# Substitutions in a nanobody designed against bacterial hydroxymethylglutaryl-CoA reductase

Target, bacterial hydroxymethylglutaryl-CoA reductase: MVSIPPFLLRRLYVKGSLRRTDDGFEFQLRNQLGSGYARQMLPLKVNGKEVPLEQCSFSVDGQETPFTAVTPERPFTLALNRTTIVKVRGVPLEPGTHKVAMGFVVQGFGALSFDFTDVVS

Starting nanobody (VHH), numbered sequentially along the chain: EVQLVESGGGLVQPGRSLTLSCAASGFTASIVMMGWYRQAPGKQRELVAAILGGFSGEADSVKGRFTISRDNAKNSIYLQMNSLRPEDTALYYCALVLYYITNDRVRQYQYWGQGTQVTVSS

Predicted starting complex, target first:
Amino acid sequence: MVSIPPFLLRRLYVKGSLRRTDDGFEFQLRNQLGSGYARQMLPLKVNGKEVPLEQCSFSVDGQETPFTAVTPERPFTLALNRTTIVKVRGVPLEPGTHKVAMGFVVQGFGALSFDFTDVVS
Amino acid sequence: EVQLVESGGGLVQPGRSLTLSCAASGFTASIVMMGWYRQAPGKQRELVAAILGGFSGEADSVKGRFTISRDNAKNSIYLQMNSLRPEDTALYYCALVLYYITNDRVRQYQYWGQGTQVTVSS
Repeated sequence: MVSIPPFLLRRLYVKGSLRRTDDGFEFQLRNQLGSGYARQMLPLKVNGKEVPLEQCSFSVDGQETPFTAVTPERPFTLALNRTTIVKVRGVPLEPGTHKVAMGFVVQGFGALSFDFTDVVS
Repeated sequence: EVQLVESGGGLVQPGRSLTLSCAASGFTASIVMMGWYRQAPGKQRELVAAILGGFSGEADSVKGRFTISRDNAKNSIYLQMNSLRPEDTALYYCALVLYYITNDRVRQYQYWGQGTQVTVSS
């Protein structure tokens, strides 16, 4: 089976959206790939270090979904052409360049992952 | 019947440019990926660039030099290859991957063009 290439999945990340928050940091995703259902989130990695699932959530139009709430029974979907904010708590980012890796299990496709590198000022 | 028609290969000097084209017809699918692969003698076939949905991208080995594009009206994709190097010499294949999603299963069909040769030599 030909899996979806990571360099295409990387396009989900909105370039320039990585930013510091009071509690940690956030970044934006915008889905232009197609419809799909995530049945499980994998631990996010920041500069190679795993972040507990409990510290991560999705926010869409002010509605928040913890990564831990994404299950086969309650899947999460990235709506086409909608912006989703990923919020990470308890992980301070220093100014400079950071690499973030994101993985998820998608119904029908299995585990998919990508990474991106961007600058925080 | 699925058909892929490739063109645009040739012999060029280093630093020059070529544009490959691939016209695709005869398919419908839930998700369609189109792309370019290349295979140099003695090496494995590698993905160079692809388009899926509203996204397109190029492999790191050619990023900044190669650009994939699509003309939906002609159901065609193109590979613009700039700043060509001898290591870009390869047989370039247009590829079409059709995904069908039913009942949590994904069935996949792959179609390949005949290949168009790109040779970069002084």

All structures and binding effects were computed predictions, and experiments might show otherwise.

(1) The first candidate carried Q108→S in CDR3. Binder Q108 had rested against target M1 and V2 and hydrogen-bonded to the V2 backbone. Compared with the starting design, the candidate had the advantage in predicted binding. Serine kept these interactions, and binder Y99 gained contact with target M1, possibly because the shorter side chain left more room at the target's N terminus. This candidate became the working design.

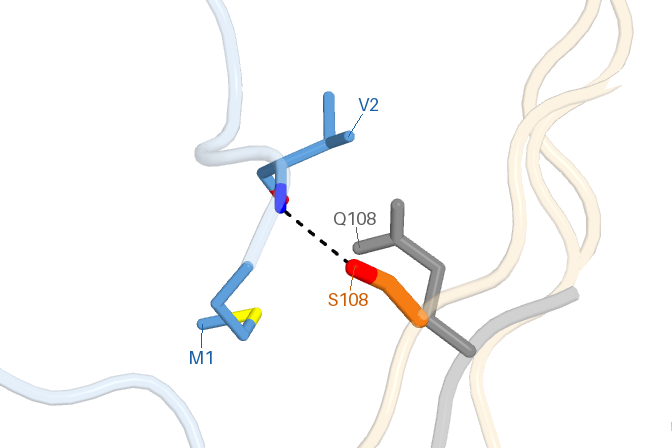
Q108→S beside target M1 and V2, with the old side chain in gray, the new one in orange and target residues in blue. Each close-up shows one of several predicted models, with close polar atoms joined by dashes; a bond that most other predictions lack is treated as absent in the text.

(2) G54→D in CDR2 was combined with S108→W. Binder G54 had shared a backbone hydrogen bond with target Q32, while S108 had engaged target M1 and V2. The pair was predicted to be strongly detrimental and was dropped. D54 only grazed Q32, W108 retained only packing against V2, and binder Y99 lost its M1 contact and its hydrogen bond to V2. Crowding by tryptophan or a strained backbone at position 54 could have been responsible.

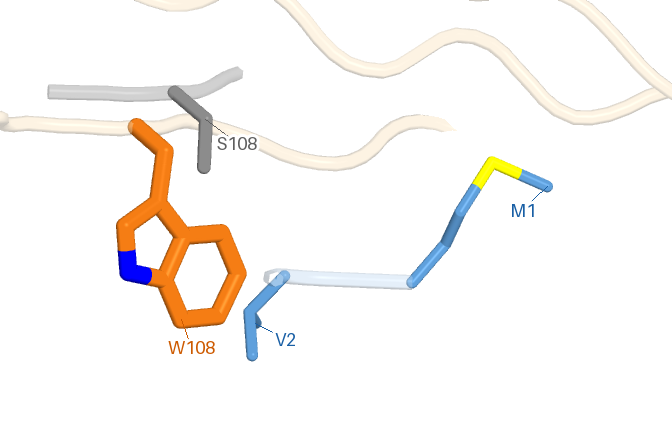
S108→W, shown with target M1 and V2.

(3) V106→F replaced a CDR3 valine that lay against target M1, G108 and F109. This candidate was expected to bind about as well as the working design, which was retained. Phenylalanine kept the M1 and G108 contacts but exchanged F109 for target Q107, suggesting that a larger nonpolar group redistributed the packing without adding much.

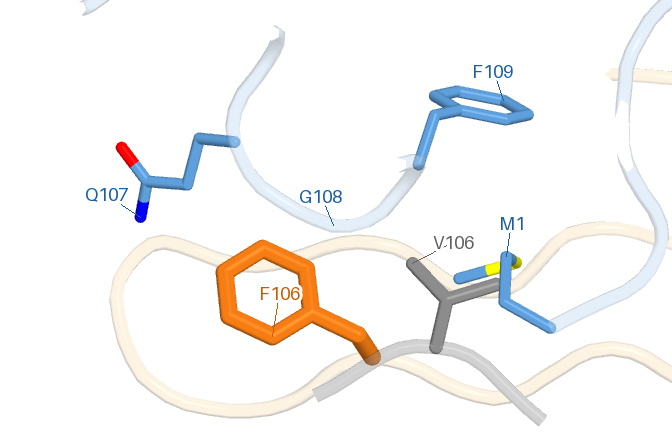
V106→F among target M1, Q107, G108 and F109.

(4) Y99→H altered a CDR3 tyrosine that contacted target M1, V2 and F109 and hydrogen-bonded to the V2 backbone. The substitution greatly weakened predicted binding and was not kept. Histidine made only marginal contact with F109, while binder Y37 and Q110 formed new interactions with V2. The smaller, more polar ring probably could not span the gap between F109 and the target's N terminus.

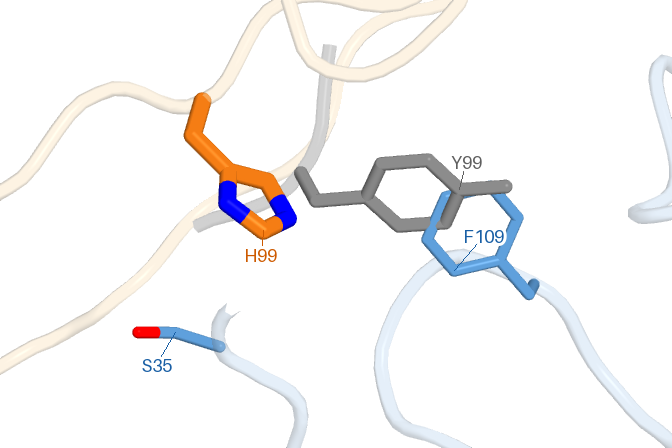
Y99→H near target S35 and F109, with the old binder superimposed on the new pose.

(5) I31→F changed a CDR1 isoleucine that sat against target F109. Following this substitution, the complex showed improved binding in the prediction. The new ring only brushed target L33 and F109, and binder Y99 lost contact with target M1. An aromatic side chain might suit these nonpolar neighbors, but the contacts did not explain the gain. F31 joined S108 in the working design.

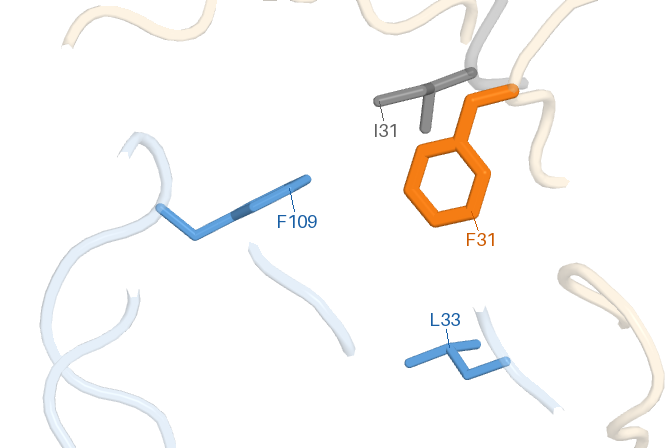
I31→F beside target L33 and F109.

(6) E58→I replaced a CDR2 glutamate that lay just within reach of target F7. With isoleucine, modelled binding weakened sharply, so E58 stayed. The marginal F7 contact persisted, but binder A59 separated from F7, and binder D60 lost its salt bridge to target R10. Glutamate may have mattered indirectly, by helping to position these neighboring binder residues.

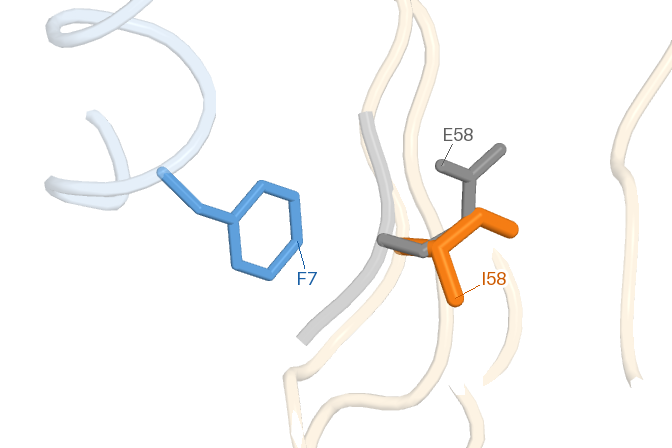
E58→I, shown with target F7.

(7) Y99→M removed the tyrosine that linked target F109 to the backbone of target V2. In predicted binding, the working design held a large advantage and was retained. Methionine still reached F109 but made no hydrogen bond to V2. The binder shifted, forming some new contacts while losing those of A50 with target L8, L52 with target I4 and G54 with target Q32. A flexible nonpolar chain apparently could not anchor the pose as tyrosine had.

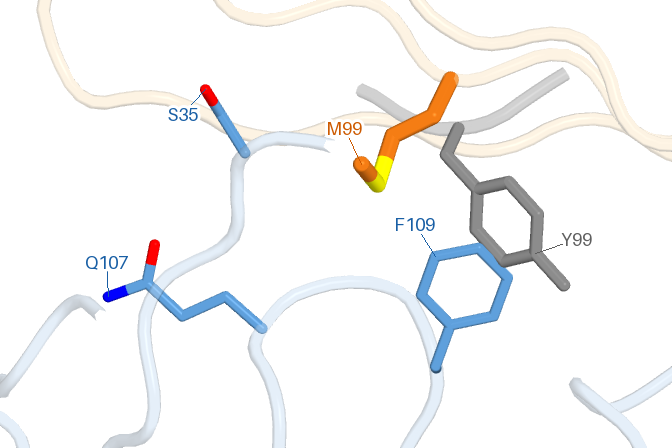
Y99→M near target S35, Q107 and F109, with the old binder overlaid on the new pose.

(8) E58→H was paired with V106→K. Binder E58 had grazed target F7, and V106 had contacted target M1, G108 and F109. The computed effect was strongly detrimental, and neither substitution was kept. H58 remained peripheral, K106 touched only G108, and binder A59 and D60 again lost their interactions with target F7 and R10, respectively. Either the removal of glutamate or a charge placed beside nonpolar residues could have contributed.

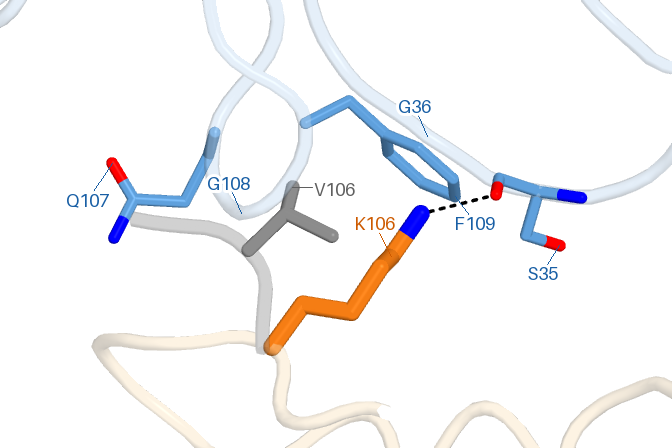
V106→K near target Q107, G108 and F109, with the old binder superimposed on the new pose.

(9) Y99→F removed only the hydroxyl of the binder tyrosine that touched target F109 and hydrogen-bonded to target V2. This candidate was predicted to bind less well and was set aside. The ring still met F109, but the hydrogen bond disappeared and binder S108 lost its packing against target M1 and V2. The penalty was smaller than with histidine or methionine, suggesting that both the ring and its hydroxyl contributed.

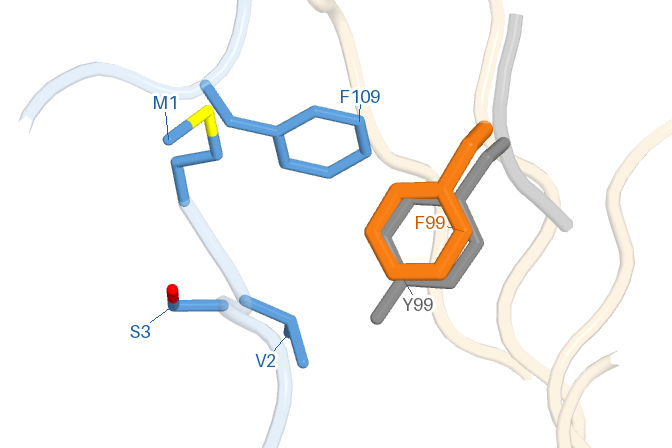
Y99→F among target M1, V2, S3 and F109.

(10) M33→Q in CDR1 accompanied F55→W in CDR2. Binder M33 had rested on target P5, and F55 on target R11, L12, N31, Q32 and L33. Together the substitutions severely weakened predicted binding and were discarded. Q33 merely skimmed target S3, I4 and P5, whereas W55 kept broad contact. Hydrogen bonds from binder G54 to target Q32 and from binder Y99 to target V2 were lost. Added polarity at position 33 and added bulk at position 55 were both plausible causes.

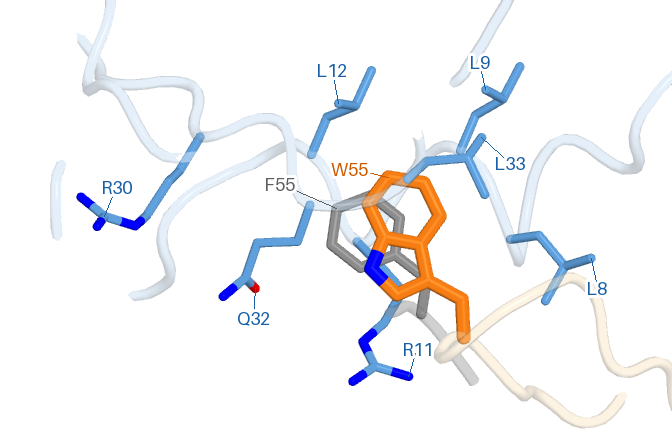
F55→W with surrounding target residues, including L8, R11, L12, Q32 and L33.

(11) V106→S placed a small polar residue where binder valine had met target M1, G108 and F109. Following the substitution, the modelled complex showed impaired binding, and valine was retained. Serine touched only G108, and binder D104 no longer lay against target Q107. Binder I101 gained contact with G108 and F109, but this apparently did not compensate for the nonpolar surface lost at position 106.

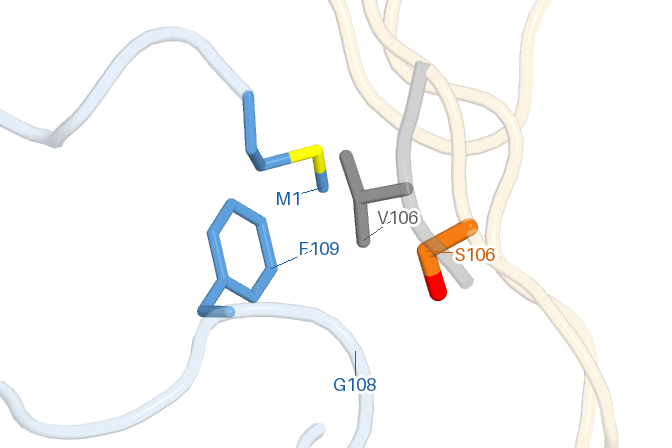
V106→S beside target M1, G108 and F109.

(12) S56→K changed a CDR2 serine whose backbone hydrogen-bonded to target R11. With lysine, predicted binding weakened, and the working design stood. The hydrogen bond survived and binder F55 gained contact with target L8, so no lost contact accounted for the result. Repulsion between lysine and the positively charged R11 was a possible explanation.

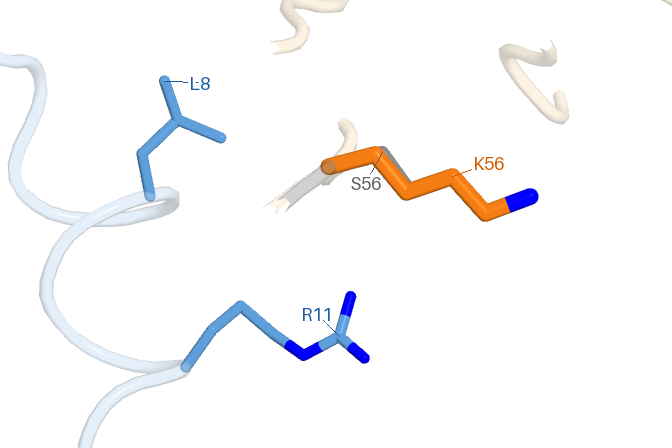
S56→K, shown with target L8 and R11.

(13) G54→H and S56→D altered two binder residues whose backbones hydrogen-bonded to target Q32 and R11, respectively. In predicted binding the candidate tied with the working design, and it was not adopted. Both hydrogen bonds persisted, H54 settled against Q32, and D56 formed a salt bridge with R11, while binder F55 lost contact with target N31. The cost of desolvating the charges may have offset the bridge, or the two substitutions may have had opposing effects.

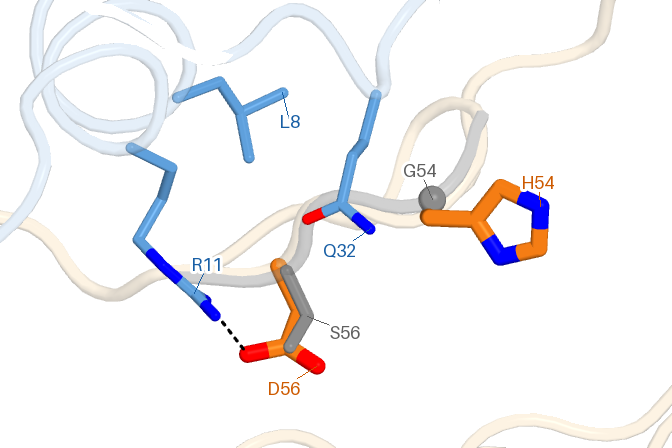
S56→D and G54→H near target L8, R11 and Q32.

(14) F31→W enlarged the CDR1 ring that lightly touched target L33 and F109. The prediction rated this substitution highly detrimental, and F31 was kept. Tryptophan contacted target L33, G34, S35 and F109 and hydrogen-bonded to the S35 backbone. Elsewhere, however, binder A50, A59 and D60 lost their respective interactions with target L8, F7 and R10. Accommodating the indole probably levered the binder away from the target helix, outweighing the local gains.

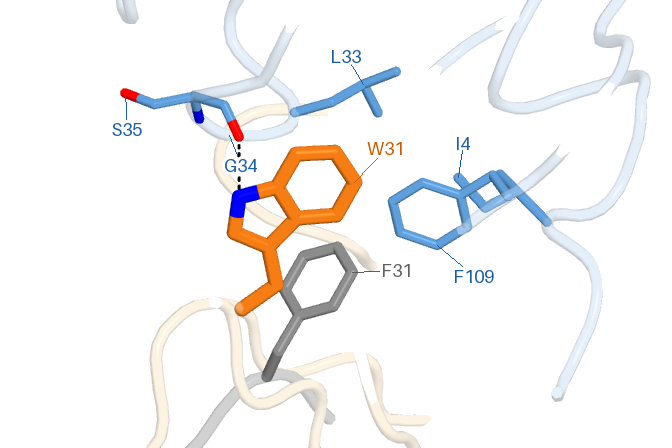
F31→W among target I4, L33, G34, S35 and F109.

(15) F55→T removed the binder ring that spanned target R11, L12, N31, Q32 and L33. This candidate was expected to bind about as well as the working design and was not carried forward. Threonine kept contact with R11 and L33 and added a hydrogen bond to the Q32 backbone. Either that bond compensated for the lost packing or much of the ring had contributed little.

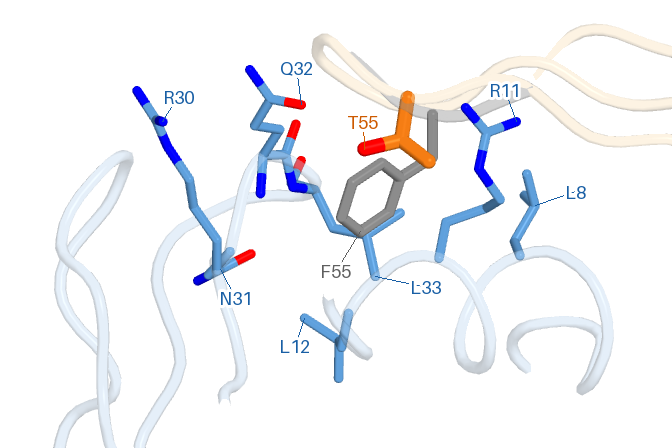
F55→T with nearby target residues, including R11, L12, N31, Q32 and L33.

(16) R105→N replaced a CDR3 arginine that had no persistent contact with the target. The substitution weakened computed binding, so arginine remained. Asparagine likewise found no stable partner, and the adjacent binder D104 lost its packing against target Q107. Direct contacts at position 105 offered no explanation, although an effect on loop shape was possible.

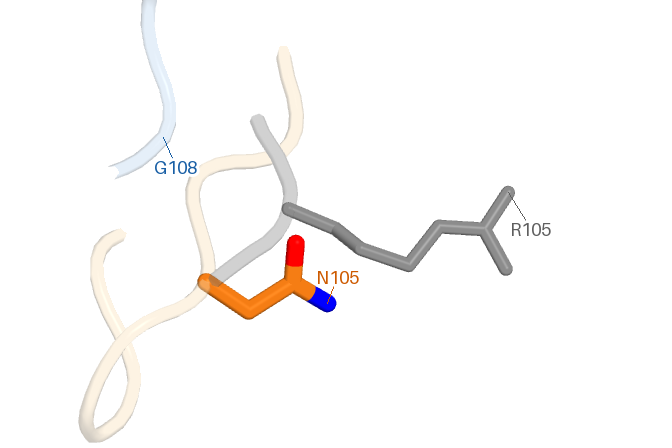
R105→N, shown with target G108.

(17) E58→Y put an aromatic ring in place of the binder glutamate at the edge of target F7. Following this substitution, predicted binding was severely impaired, and the candidate was rejected. The binder could not be placed reliably on the target, so its contacts could not be interpreted. The result agreed with the other replacements of E58 in suggesting a supporting role for glutamate.

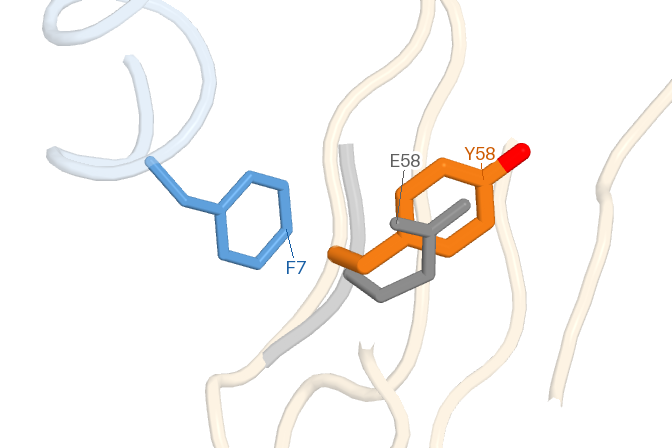
E58→Y, shown with target F7.

(18) F55→A was combined with N103→G in CDR3. Binder F55 had covered target R11, L12, N31, Q32 and L33, whereas N103 had made no lasting target contact. With both substitutions, predicted binding improved, and the pair entered the working design. Alanine retained contact with R11 and L33, and glycine just reached target Q107. Reduced bulk in CDR2 or greater backbone freedom in CDR3 might have eased the fit, but neither substitution was tested alone.

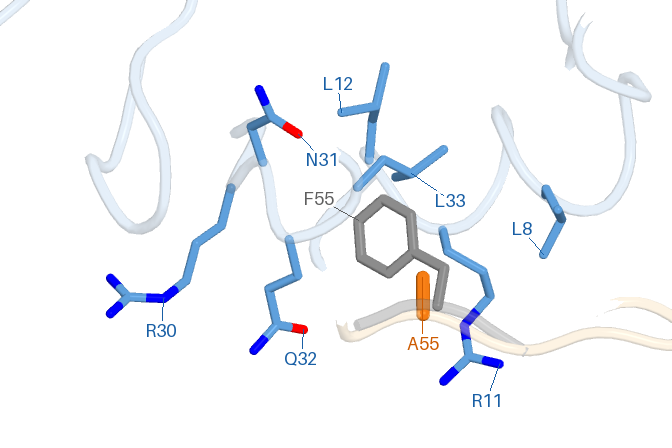
F55→A with surrounding target residues, including R11, L12, Q32 and L33.

Candidate 18 was the best design overall. It carried I31→F, F55→A, N103→G and Q108→S, had a confidently modelled interface, and was predicted to bind far better than the starting nanobody.

Final sequence: EVQLVESGGGLVQPGRSLTLSCAASGFTASFVMMGWYRQAPGKQRELVAAILGGASGEADSVKGRFTISRDNAKNSIYLQMNSLRPEDTALYYCALVLYYITGDRVRSYQYWGQGTQVTVSS

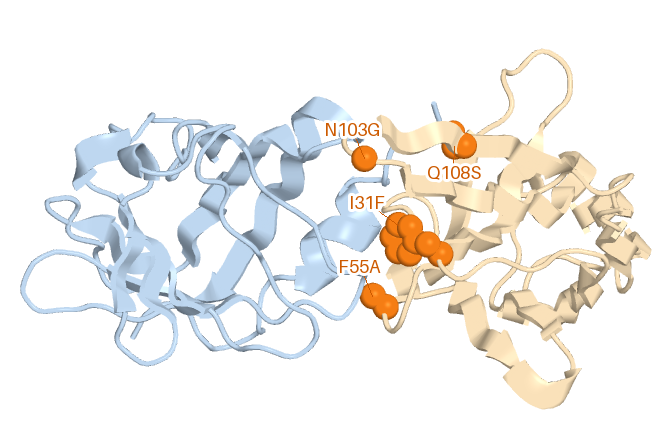
The whole final complex, with the target in pale blue, the binder in pale orange and side chains that differ from the start as orange spheres.

Taken together, the predictions favored a binder that held the target's N terminus, the following helix and the region around target F109 at once. Tyrosine at binder position 99 was central, supplying a ring against F109 and a hydrogen bond to the target V2 backbone. Nearby, the favored binder residues were a small polar serine at 108, a nonpolar side chain at 106, and phenylalanine at 31 rather than isoleucine or tryptophan.

The target's nonpolar I4, P5, F7 and L8 were covered by binder M33, L47, A50, L52 and A59, although only M33 was varied, and never alone. Binder D60 paired with target R10, and every candidate that lost this bridge fared far worse in the predictions. Binder positions 54 and 56 supplied backbone hydrogen bonds to target Q32 and R11, while a small side chain sufficed at 55.

The predictions disfavored replacing binder Y99, placing lysine at 56 or a polar residue at 106, and adding bulk at 31 that gained local contacts at the expense of the helix. They also favored keeping binder E58 and R105, even though these residues made little or no direct contact with the target.